Mutating a minibinder against a DUF1905 domain-containing protein

The target was a DUF1905 domain-containing protein from Microbacterium: MADPRLEVYRRDQVYPVRMIIEFDGDVFRWDAREDSAWFFTAVPPELSEEIREIPRPYRGFGSVRVRAQIGGSEWSTSIFPGSSGSYVLPLKKKVRDAESLVEGGPVSVRLEVLDG

The starting minibinder was: QVFEFDESFLREYRRLQEEGRTRDAAFLVIMHALQNYDDEEAREFMRQFKEYRKDKDSSLIREFLRNN

The two are predicted to dock like this:
């Protein structure tokens, strides 16, 4: 009701609900293999709950398609349910390099949840 | 473009499969793609890996590709 980013309605016209969130987080590492690591940031729990409440077709591993933006980088990817119930956003190498993201460092994220 | 699958990656995939952890093996492939490649390249990586391995566990990768 009070979030203008969620509502663009006209009585004679129905628009899809557009969910765009912004949050600050930290970059964290997950050791995928002895010689390889993956990097993520977590979507805050409250925002993760809002994403989870939107009905959508099942996608593998409980994933949700998103358009992500960090600084000057913008790309499409998926977020995945983490062990705590918060979604995690994979941070691909090209973005980490372009935006100087490092383990333990801050990151500011804009996500648009895609329906597709 | 033809993707190369390095030995460390293939070894870990194979290890997970041998331990009966087929879901984790599929997730390894998906996440490797999302961590290293752009949108279309990631999808193509996953398609090529599915062809390269041609096993029962590629069905989870195919389901992800179909629904994403």
């Amino acid at each position: 009701m009070a979030d203008p980013r969620l509502e663009v309605y006209r009585r004679d016209q129905v628009y899809p609900v557009r969910m765009i969130i912004e949050f600050d987080g930290d970059v964290f590492r997950w050791d995928a293999r002895e010689d390889s690591a993956w990097f993520f940031t977590a979507v805050p729990p409250e925002l993760s709950e809002e994403i989870r409440e939107i009905p959508r077709p099942y996608r593998g591993f409980g994933s949700v398609r998103v358009r992500a933006q960090i600084g000057g980088s913008e790309w499409s990817t998926s977020i995945f349910p983490g062990s705590s119930g918060s979604y995690v956003l994979p941070l691909k190498k090209k973005v980490r390099d372009a935006e100087s993201l490092v383990e333990g460092g801050p990151v500011s994220v804009r996500l648009e949840v895609l329906d597709g | 473009q033809v993707f190369e699958f390095d030995e460390s990656f293939l070894r870990e995939y194979r290890r997970l499969q041998e331990e009966g952890r087929t879901r984790d093996a599929a997730f390894l492939v998906i996440m490797h793609a999302l961590q290293n490649y752009d949108d279309e390249e990631a999808r193509e990586f996953m398609r090529q890996f599915k062809e390269y391995r041609k096993d029962k566990d590629s069905s989870l990768i195919r389901e992800f590709l179909r629904n994403n």

All structures and binding outcomes here are computed predictions, with no experimental measurements behind them.

The first variant, L28Y, was computed to be neutral relative to the starting design. In helix 2 of the binder, Leu28 rested against the target's Trp38. Tyrosine kept that contact and added a hydrogen bond to the target's Arg33, but the extra bond brought no clear benefit, and the starting design remained the best design so far.

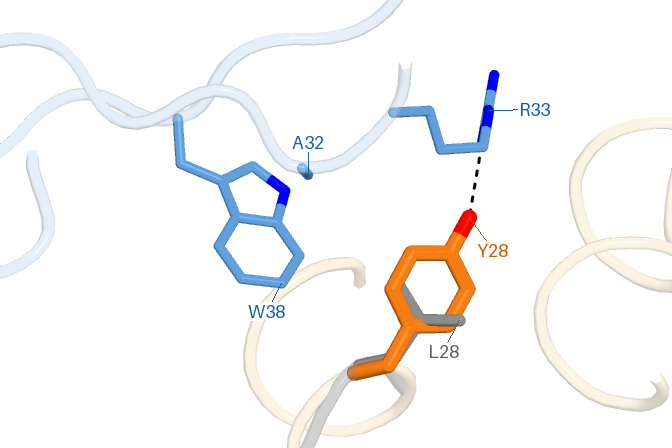
L28Y is shown with the old side chain in gray, the new one in orange, and target residues Ala32, Arg33 and Trp38 in blue. The close-ups each come from a single predicted structure, whose polar contacts are dashed; the discussion ignores those that don't recur across predictions.

F64W, in helix 4, was computed to be favorable. The binder's Phe64 had lain against only Phe80 of the target, whereas tryptophan also reached the target's Arg59, Gly60, Phe61, Ser63 and Ser78. The larger indole ring probably covered a stretch of surface that a phenyl ring could not span. F64W was carried forward.

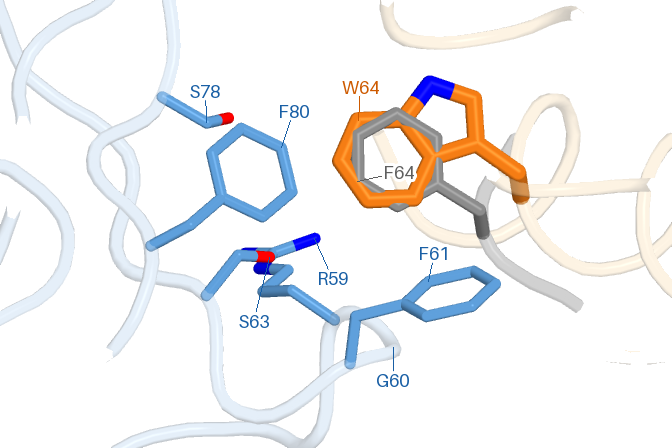
F64W is shown with target residues Arg59, Gly60, Phe61, Ser63, Ser78 and Phe80.

On this new background, D6S made no appreciable computed difference. Asp6, in a loop near the binder's N-terminus, only grazed the target's Arg33, and serine did the same. Elsewhere, binder Asp39 lost touch with target Ser76 and binder Trp64 with target Gly60, apparently at little cost. Aspartate was retained.

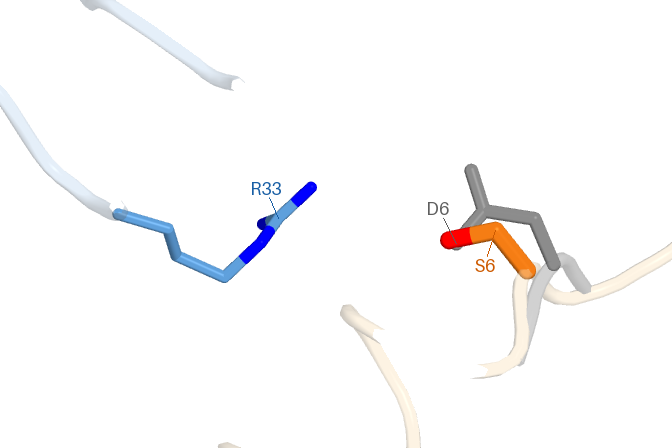
D6S is shown beside the target's Arg33.

At the binder's C-terminus, N68W was also computed to be neutral. Asn68 had leaned on the target's Arg59 and hydrogen-bonded to its backbone. Tryptophan lay instead against target Ser63, Ser78 and Phe80, and binder Asp39 gained salt bridges with target Arg67 and Lys92. However, binder Trp64 lost its contacts with target Arg59, Gly60 and Ser63. The two tryptophans may have competed for one patch, and the mutation was not kept.

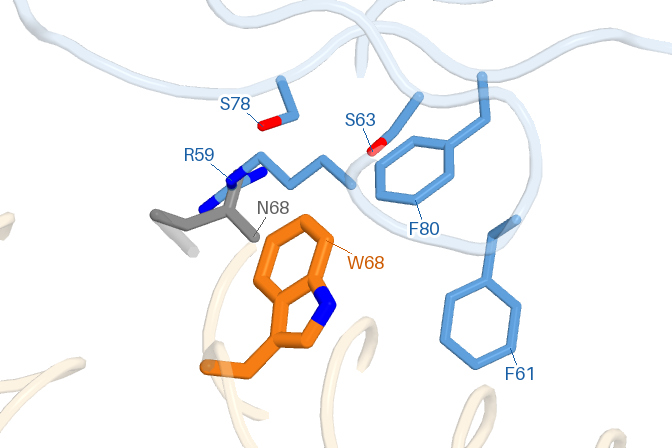
N68W is shown with the old binder laid onto the new pose, near target residues Arg59, Ser63, Ser78 and Phe80.

The helix 2 mutation I30M was computed to be unfavorable. Binder Ile30 sat against the target's Phe61, and methionine touched both that ring and the target's Phe80. Reaching farther was evidently not enough. A compact, branched side chain may have suited this spot better than a long, flexible one, so isoleucine stayed.

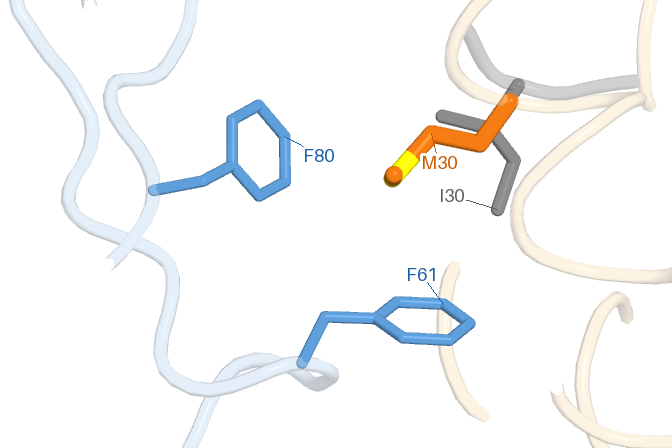
I30M is shown with the target's Phe61 and Phe80.

N36T, also in helix 2, left the computed outcome essentially unchanged. Binder Asn36 had only a glancing contact with the target's Lys92, and threonine had no consistent partner on the target. There seemed to be little to lose here, and the best design so far kept its asparagine.

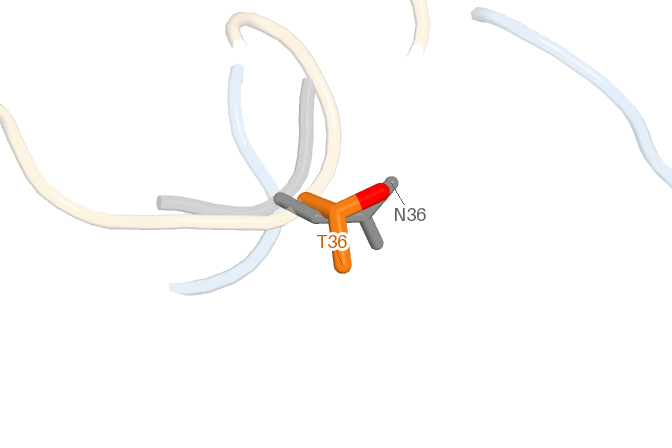
N36T is shown with no target residue close enough to be drawn.

The double mutation F9Q/Q35N was computed to be strongly unfavorable. In helix 1, binder Phe9 had rested on the target's Arg33, while its replacement merely brushed target Asp35. In helix 2, binder Gln35 had touched target Trp38, hydrogen-bonded to the backbone of target Phe39, and shared a backbone-to-backbone hydrogen bond with target Lys93. Asparagine preserved all of this and added a hydrogen bond to target Arg96. Yet the binder's Glu12, Phe27 and Met31 lost contact with the target's Arg33, Trp38 and Pro90, respectively, which suggested a wider loosening. Neither mutation was tested alone, so the damage could not be assigned to either, and both were dropped.

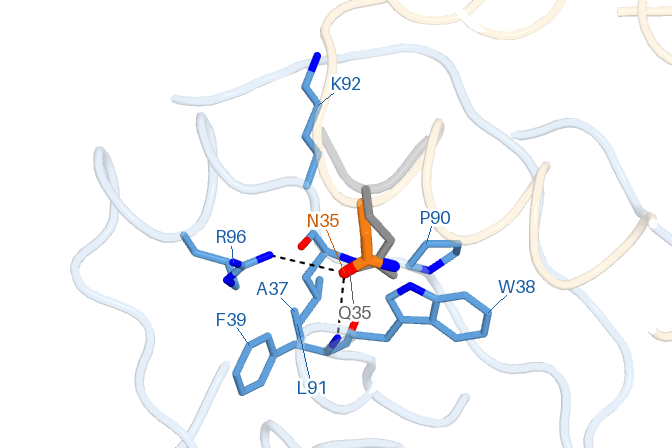
Q35N is shown among target residues including Trp38, Phe39, Pro90, Lys92 and Arg96.

For S8F, in helix 1, the computed effect was neutral. Binder Ser8 had hydrogen-bonded to the target's Arg33 and Asp35. Phenylalanine gave up those bonds and laid its ring against that aspartate, while binder Trp64 slipped away from target Gly60. The ring's contact may have roughly repaid the lost polar interactions. Serine stayed in place.

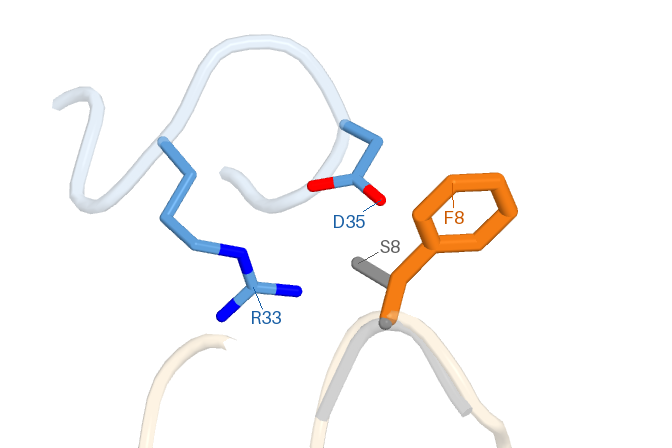
S8F is shown with the target's Arg33 and Asp35.

H32D, in helix 2, was computed to be favorable. Binder His32 had hardly engaged the target's Arg33 and Trp38, but aspartate formed a salt bridge with the arginine and a hydrogen bond with the tryptophan. A carboxylate can both balance a positive charge and accept hydrogen bonds, which probably made it a good match for these neighbors. H32D joined F64W in the best design so far.

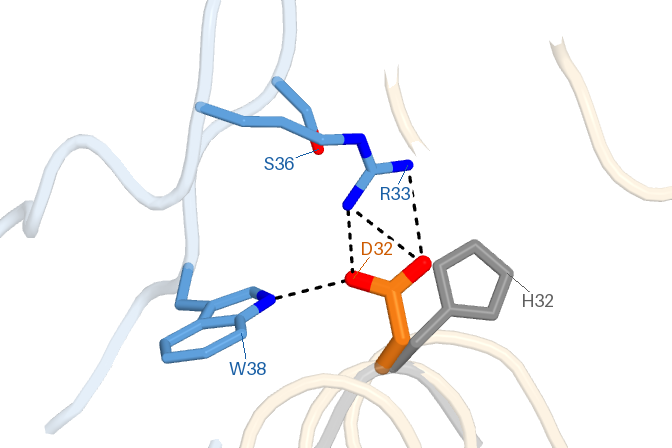
H32D is shown with target residues Arg33, Ser36 and Trp38.

Against that design, Q35Y/N68R was computed to be strongly unfavorable. Binder Tyr35 still touched target Trp38 but lacked the glutamine's hydrogen bonds to the backbone of target Phe39 and Lys93. Binder Arg68 gave up the asparagine's hold on target Arg59 and brought a positive charge close to target Arg65. Hydrogen bonds from the binder's Ser8 and Asp32 to the target's Arg33 and Trp38, respectively, also disappeared, as did the contact of binder Trp64 with target Arg59. Lost bonds and charge repulsion could both have contributed, and the pair was discarded.

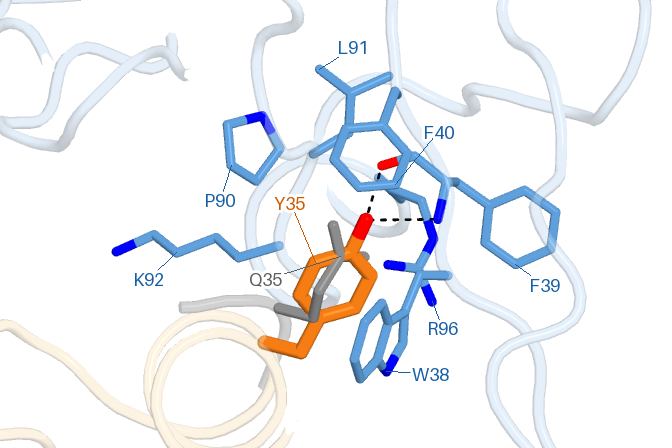
Q35Y is shown among target residues including Trp38, Phe39, Phe40, Lys92 and Arg96.

S8G was computed to be unfavorable and was not adopted. In the best design so far, binder Ser8 hydrogen-bonded to the target's Arg33, whereas glycine only skimmed that residue and target Asp35. Phenylalanine had earlier lost the same bond without penalty, so the bond alone was an unlikely explanation. Glycine offered no substitute contact, and its flexibility may also have weakened helix 1.

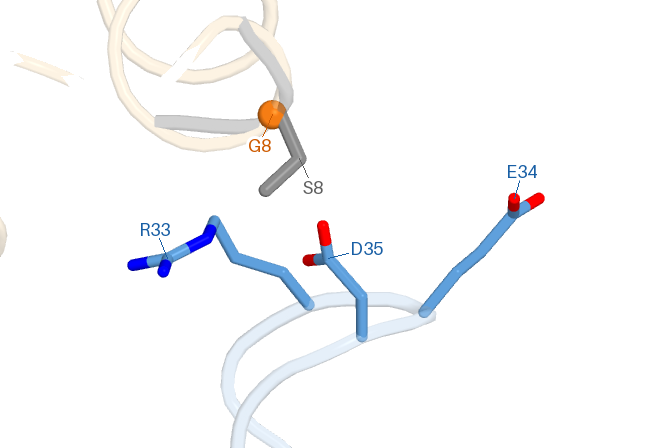
S8G is shown with target residues Arg33, Glu34 and Asp35.

In helix 4, R62L was computed to be neutral. Neither arginine nor leucine at this binder position made a lasting contact with the target, consistent with the lack of any response to losing the charge. Arginine was kept.

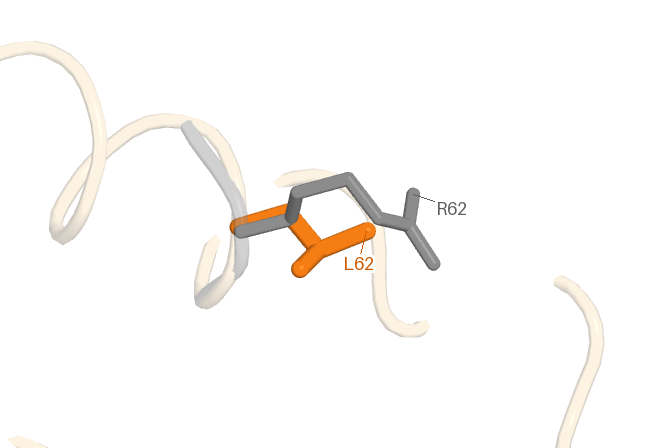
R62L is shown with no target residue near enough to appear.

M31Y, in helix 2, was computed to be strongly unfavorable. Binder Met31 nestled among the target's Trp38, Phe40, Phe80 and Pro90. Tyrosine touched the same residues, and binder Asn67 even gained contact with target Arg59, so the contacts alone did not explain the loss. Possibly the flexible methionine molded itself to this hydrophobic pocket in a way that a rigid ring with a polar tip could not. Methionine stayed.

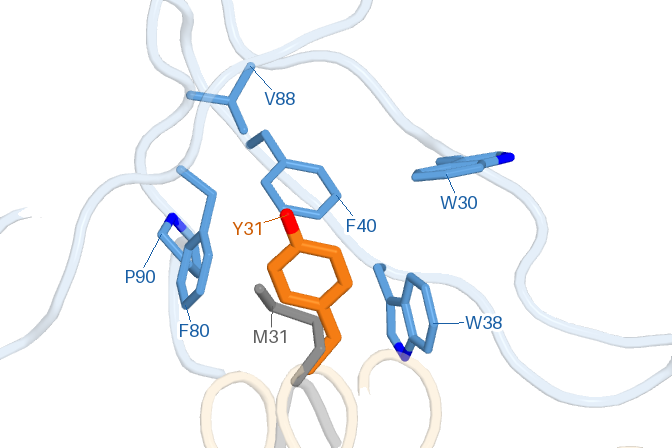
M31Y is shown with target residues Trp30, Trp38, Phe40, Phe80, Val88 and Pro90.

The single mutation Q35D was computed to be highly unfavorable and was rejected. The variant could not be placed reliably on the target, so the fate of the glutamine's contacts with target Trp38, Phe39 and Lys93 was uncertain. Aspartate is shorter than glutamine, carries a charge and has no side-chain hydrogen-bond donor, any of which might have spoiled the fit against the target's backbone.

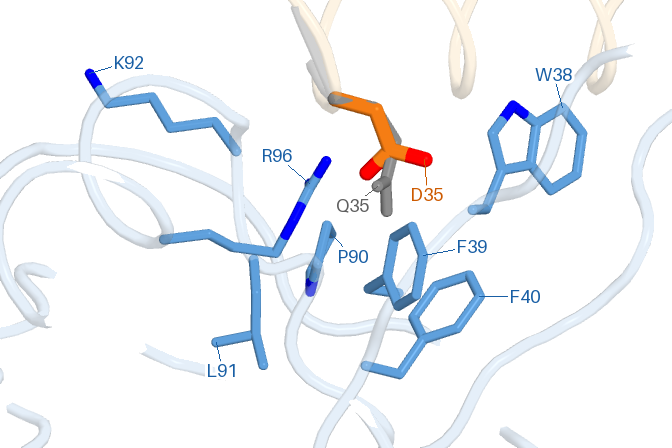
Q35D is shown with the variant laid onto the earlier design's pose, near target residues Trp38, Phe39, Lys92 and Arg96.

L28Y was tried again, now in the presence of H32D and F64W, and was once more computed to be neutral. As before, tyrosine kept the leucine's contact with target Trp38 and hydrogen-bonded to target Arg33. Binder Asp32 settled against that tryptophan as binder Phe27 left it, and the arginine lost its salt bridge with binder Asp6 and its hydrogen bond with binder Ser8. The target seemed simply to have exchanged partners, and the variant was set aside.

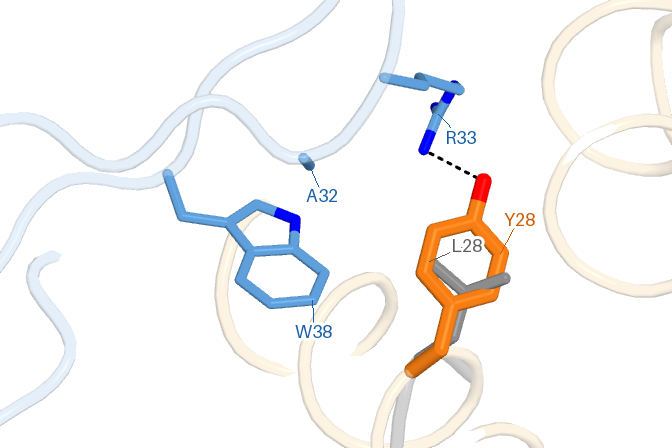
L28Y is shown beside target residues Ala32, Arg33 and Trp38.

The combination L28Y/D57A was computed to be favorable. Binder Tyr28 again engaged target Arg33 and Trp38, with the same losses at the binder's Asp6, Ser8 and Phe27. Position 57, in binder helix 4, had no stable target contact as either aspartate or alanine. Because L28Y alone had been neutral on this background, adding D57A appeared to make the difference, though whether it needed the tyrosine was not tested. The contacts did not explain the gain; alanine's greater preference for helices may have steadied the binder. Both mutations were carried forward.

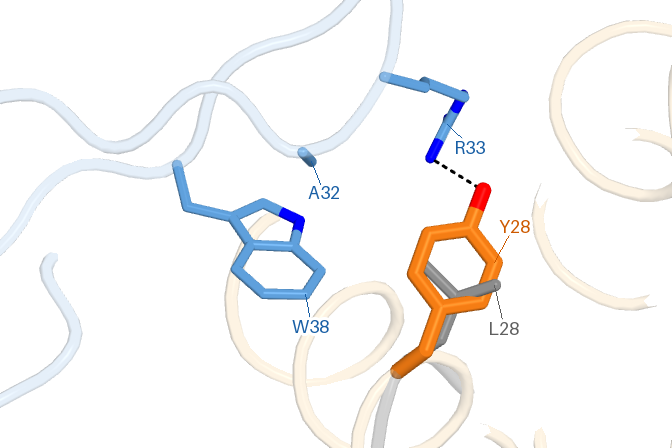
The L28Y mutation of L28Y/D57A is shown with target residues Ala32, Arg33 and Trp38.

I30Y was computed to be unfavorable against the updated design. Tyrosine kept the isoleucine's contact with target Phe61, reached target Phe80 and hydrogen-bonded to target Ser78. The binder's Leu34, Gln35 and Asp39 also gained interactions with the target's Pro90, Arg96 and Arg65, respectively. In exchange, binder Trp64 lost contact with target Arg59 and Phe61, and binder Asp38 lost its salt bridge with target Lys94. As with methionine, a longer side chain here touched more yet fared worse, perhaps because it disturbed the surrounding fit. Isoleucine was retained.

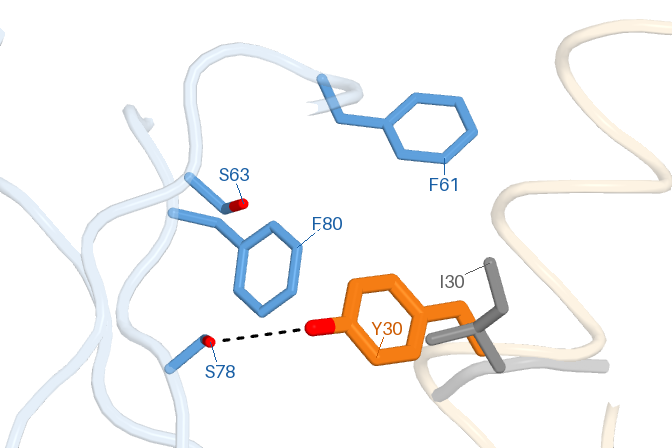
I30Y is shown with target residues Phe61, Ser63, Ser78 and Phe80.

V2T was computed to be neither favorable nor unfavorable. This position in the binder's N-terminal loop made no persistent target contact as valine or as the similarly shaped, more polar threonine. The best design so far was unchanged.

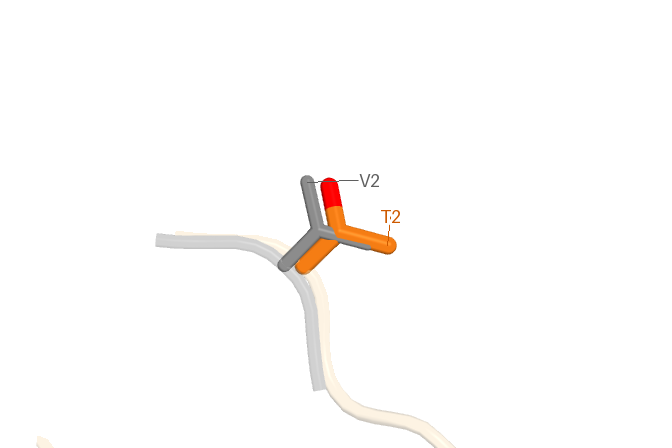
V2T is shown with no target residue within drawing range.

On its own, Q35Y was computed to be strongly unfavorable. Tyrosine spread across the target's Trp38, Phe39, Leu91 and Lys92 and hydrogen-bonded to target Arg96. Binder Trp64 also reached target Gly60, and binder Asn68 gained a backbone hydrogen bond to target Arg65. Missing were the glutamine's bonds to the backbone of target Phe39 and Lys93. Their loss probably mattered, although the earlier asparagine double mutant had kept them and still fared poorly, so glutamine's length and shape may have counted as well. The mutation was discarded.

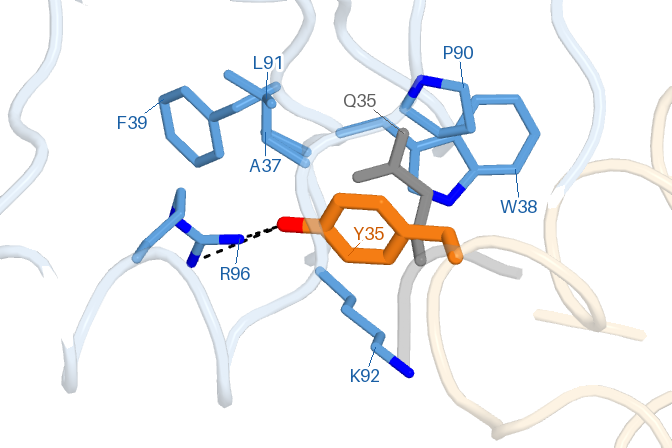
Q35Y is shown among target residues including Trp38, Phe39, Leu91, Lys92 and Arg96.

The best design overall carried L28Y/H32D/D57A/F64W. It was computed to be far more favorable than the starting design, and its interface was predicted with confidence.

Its sequence was: QVFEFDESFLREYRRLQEEGRTRDAAFYVIMDALQNYDDEEAREFMRQFKEYRKDKASSLIREWLRNN

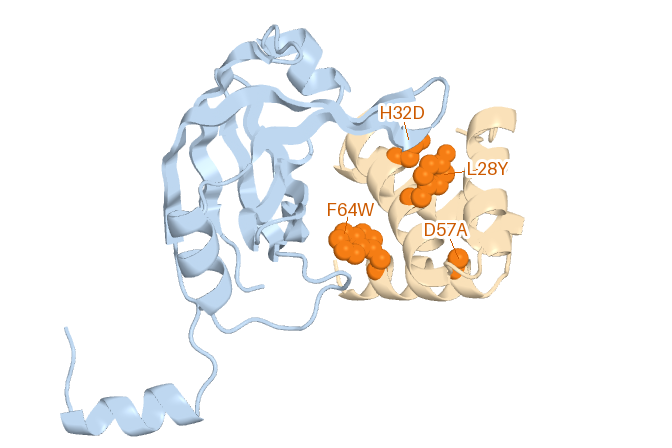
The whole final complex is shown with the target in pale blue, the binder in pale orange, and the side chains that differ from the start as orange spheres.

For this target, the predictions favored a binder whose helix 2 laid hydrophobic side chains across an aromatic surface. The binder's Phe27, Ile30, Met31 and Leu34 together covered the target's Trp38, Phe40, Phe61, Phe80 and Pro90. Compact isoleucine was preferred at binder position 30 and flexible methionine at 31, while position 64 benefited from a broad tryptophan stretching from target Phe80 to the loop around target Phe61.

Around that core, the predictions favored well-placed polar groups on the binder: glutamine at 35, bonding to the target's backbone, and aspartate at 32, facing target Arg33 and Trp38. Binder Asp38 paired with target Lys92 and Lys94 in the final model, though it was never varied. Position 28 accepted leucine or tyrosine, with a gain seen only when the tyrosine came with alanine at 57. Changes at the peripheral positions 2, 6, 36 and 62 made little difference.

The predictions argued against tyrosine or aspartate at binder position 35, tyrosine at 31, longer side chains at 30 and glycine at 8. F9Q/Q35N and an arginine at 68 near the target's Arg65 also called for caution, though that evidence came only from double mutants. Added contacts were not enough in themselves: the predictions favored side chains that matched their part of the target while leaving the fit of the core intact.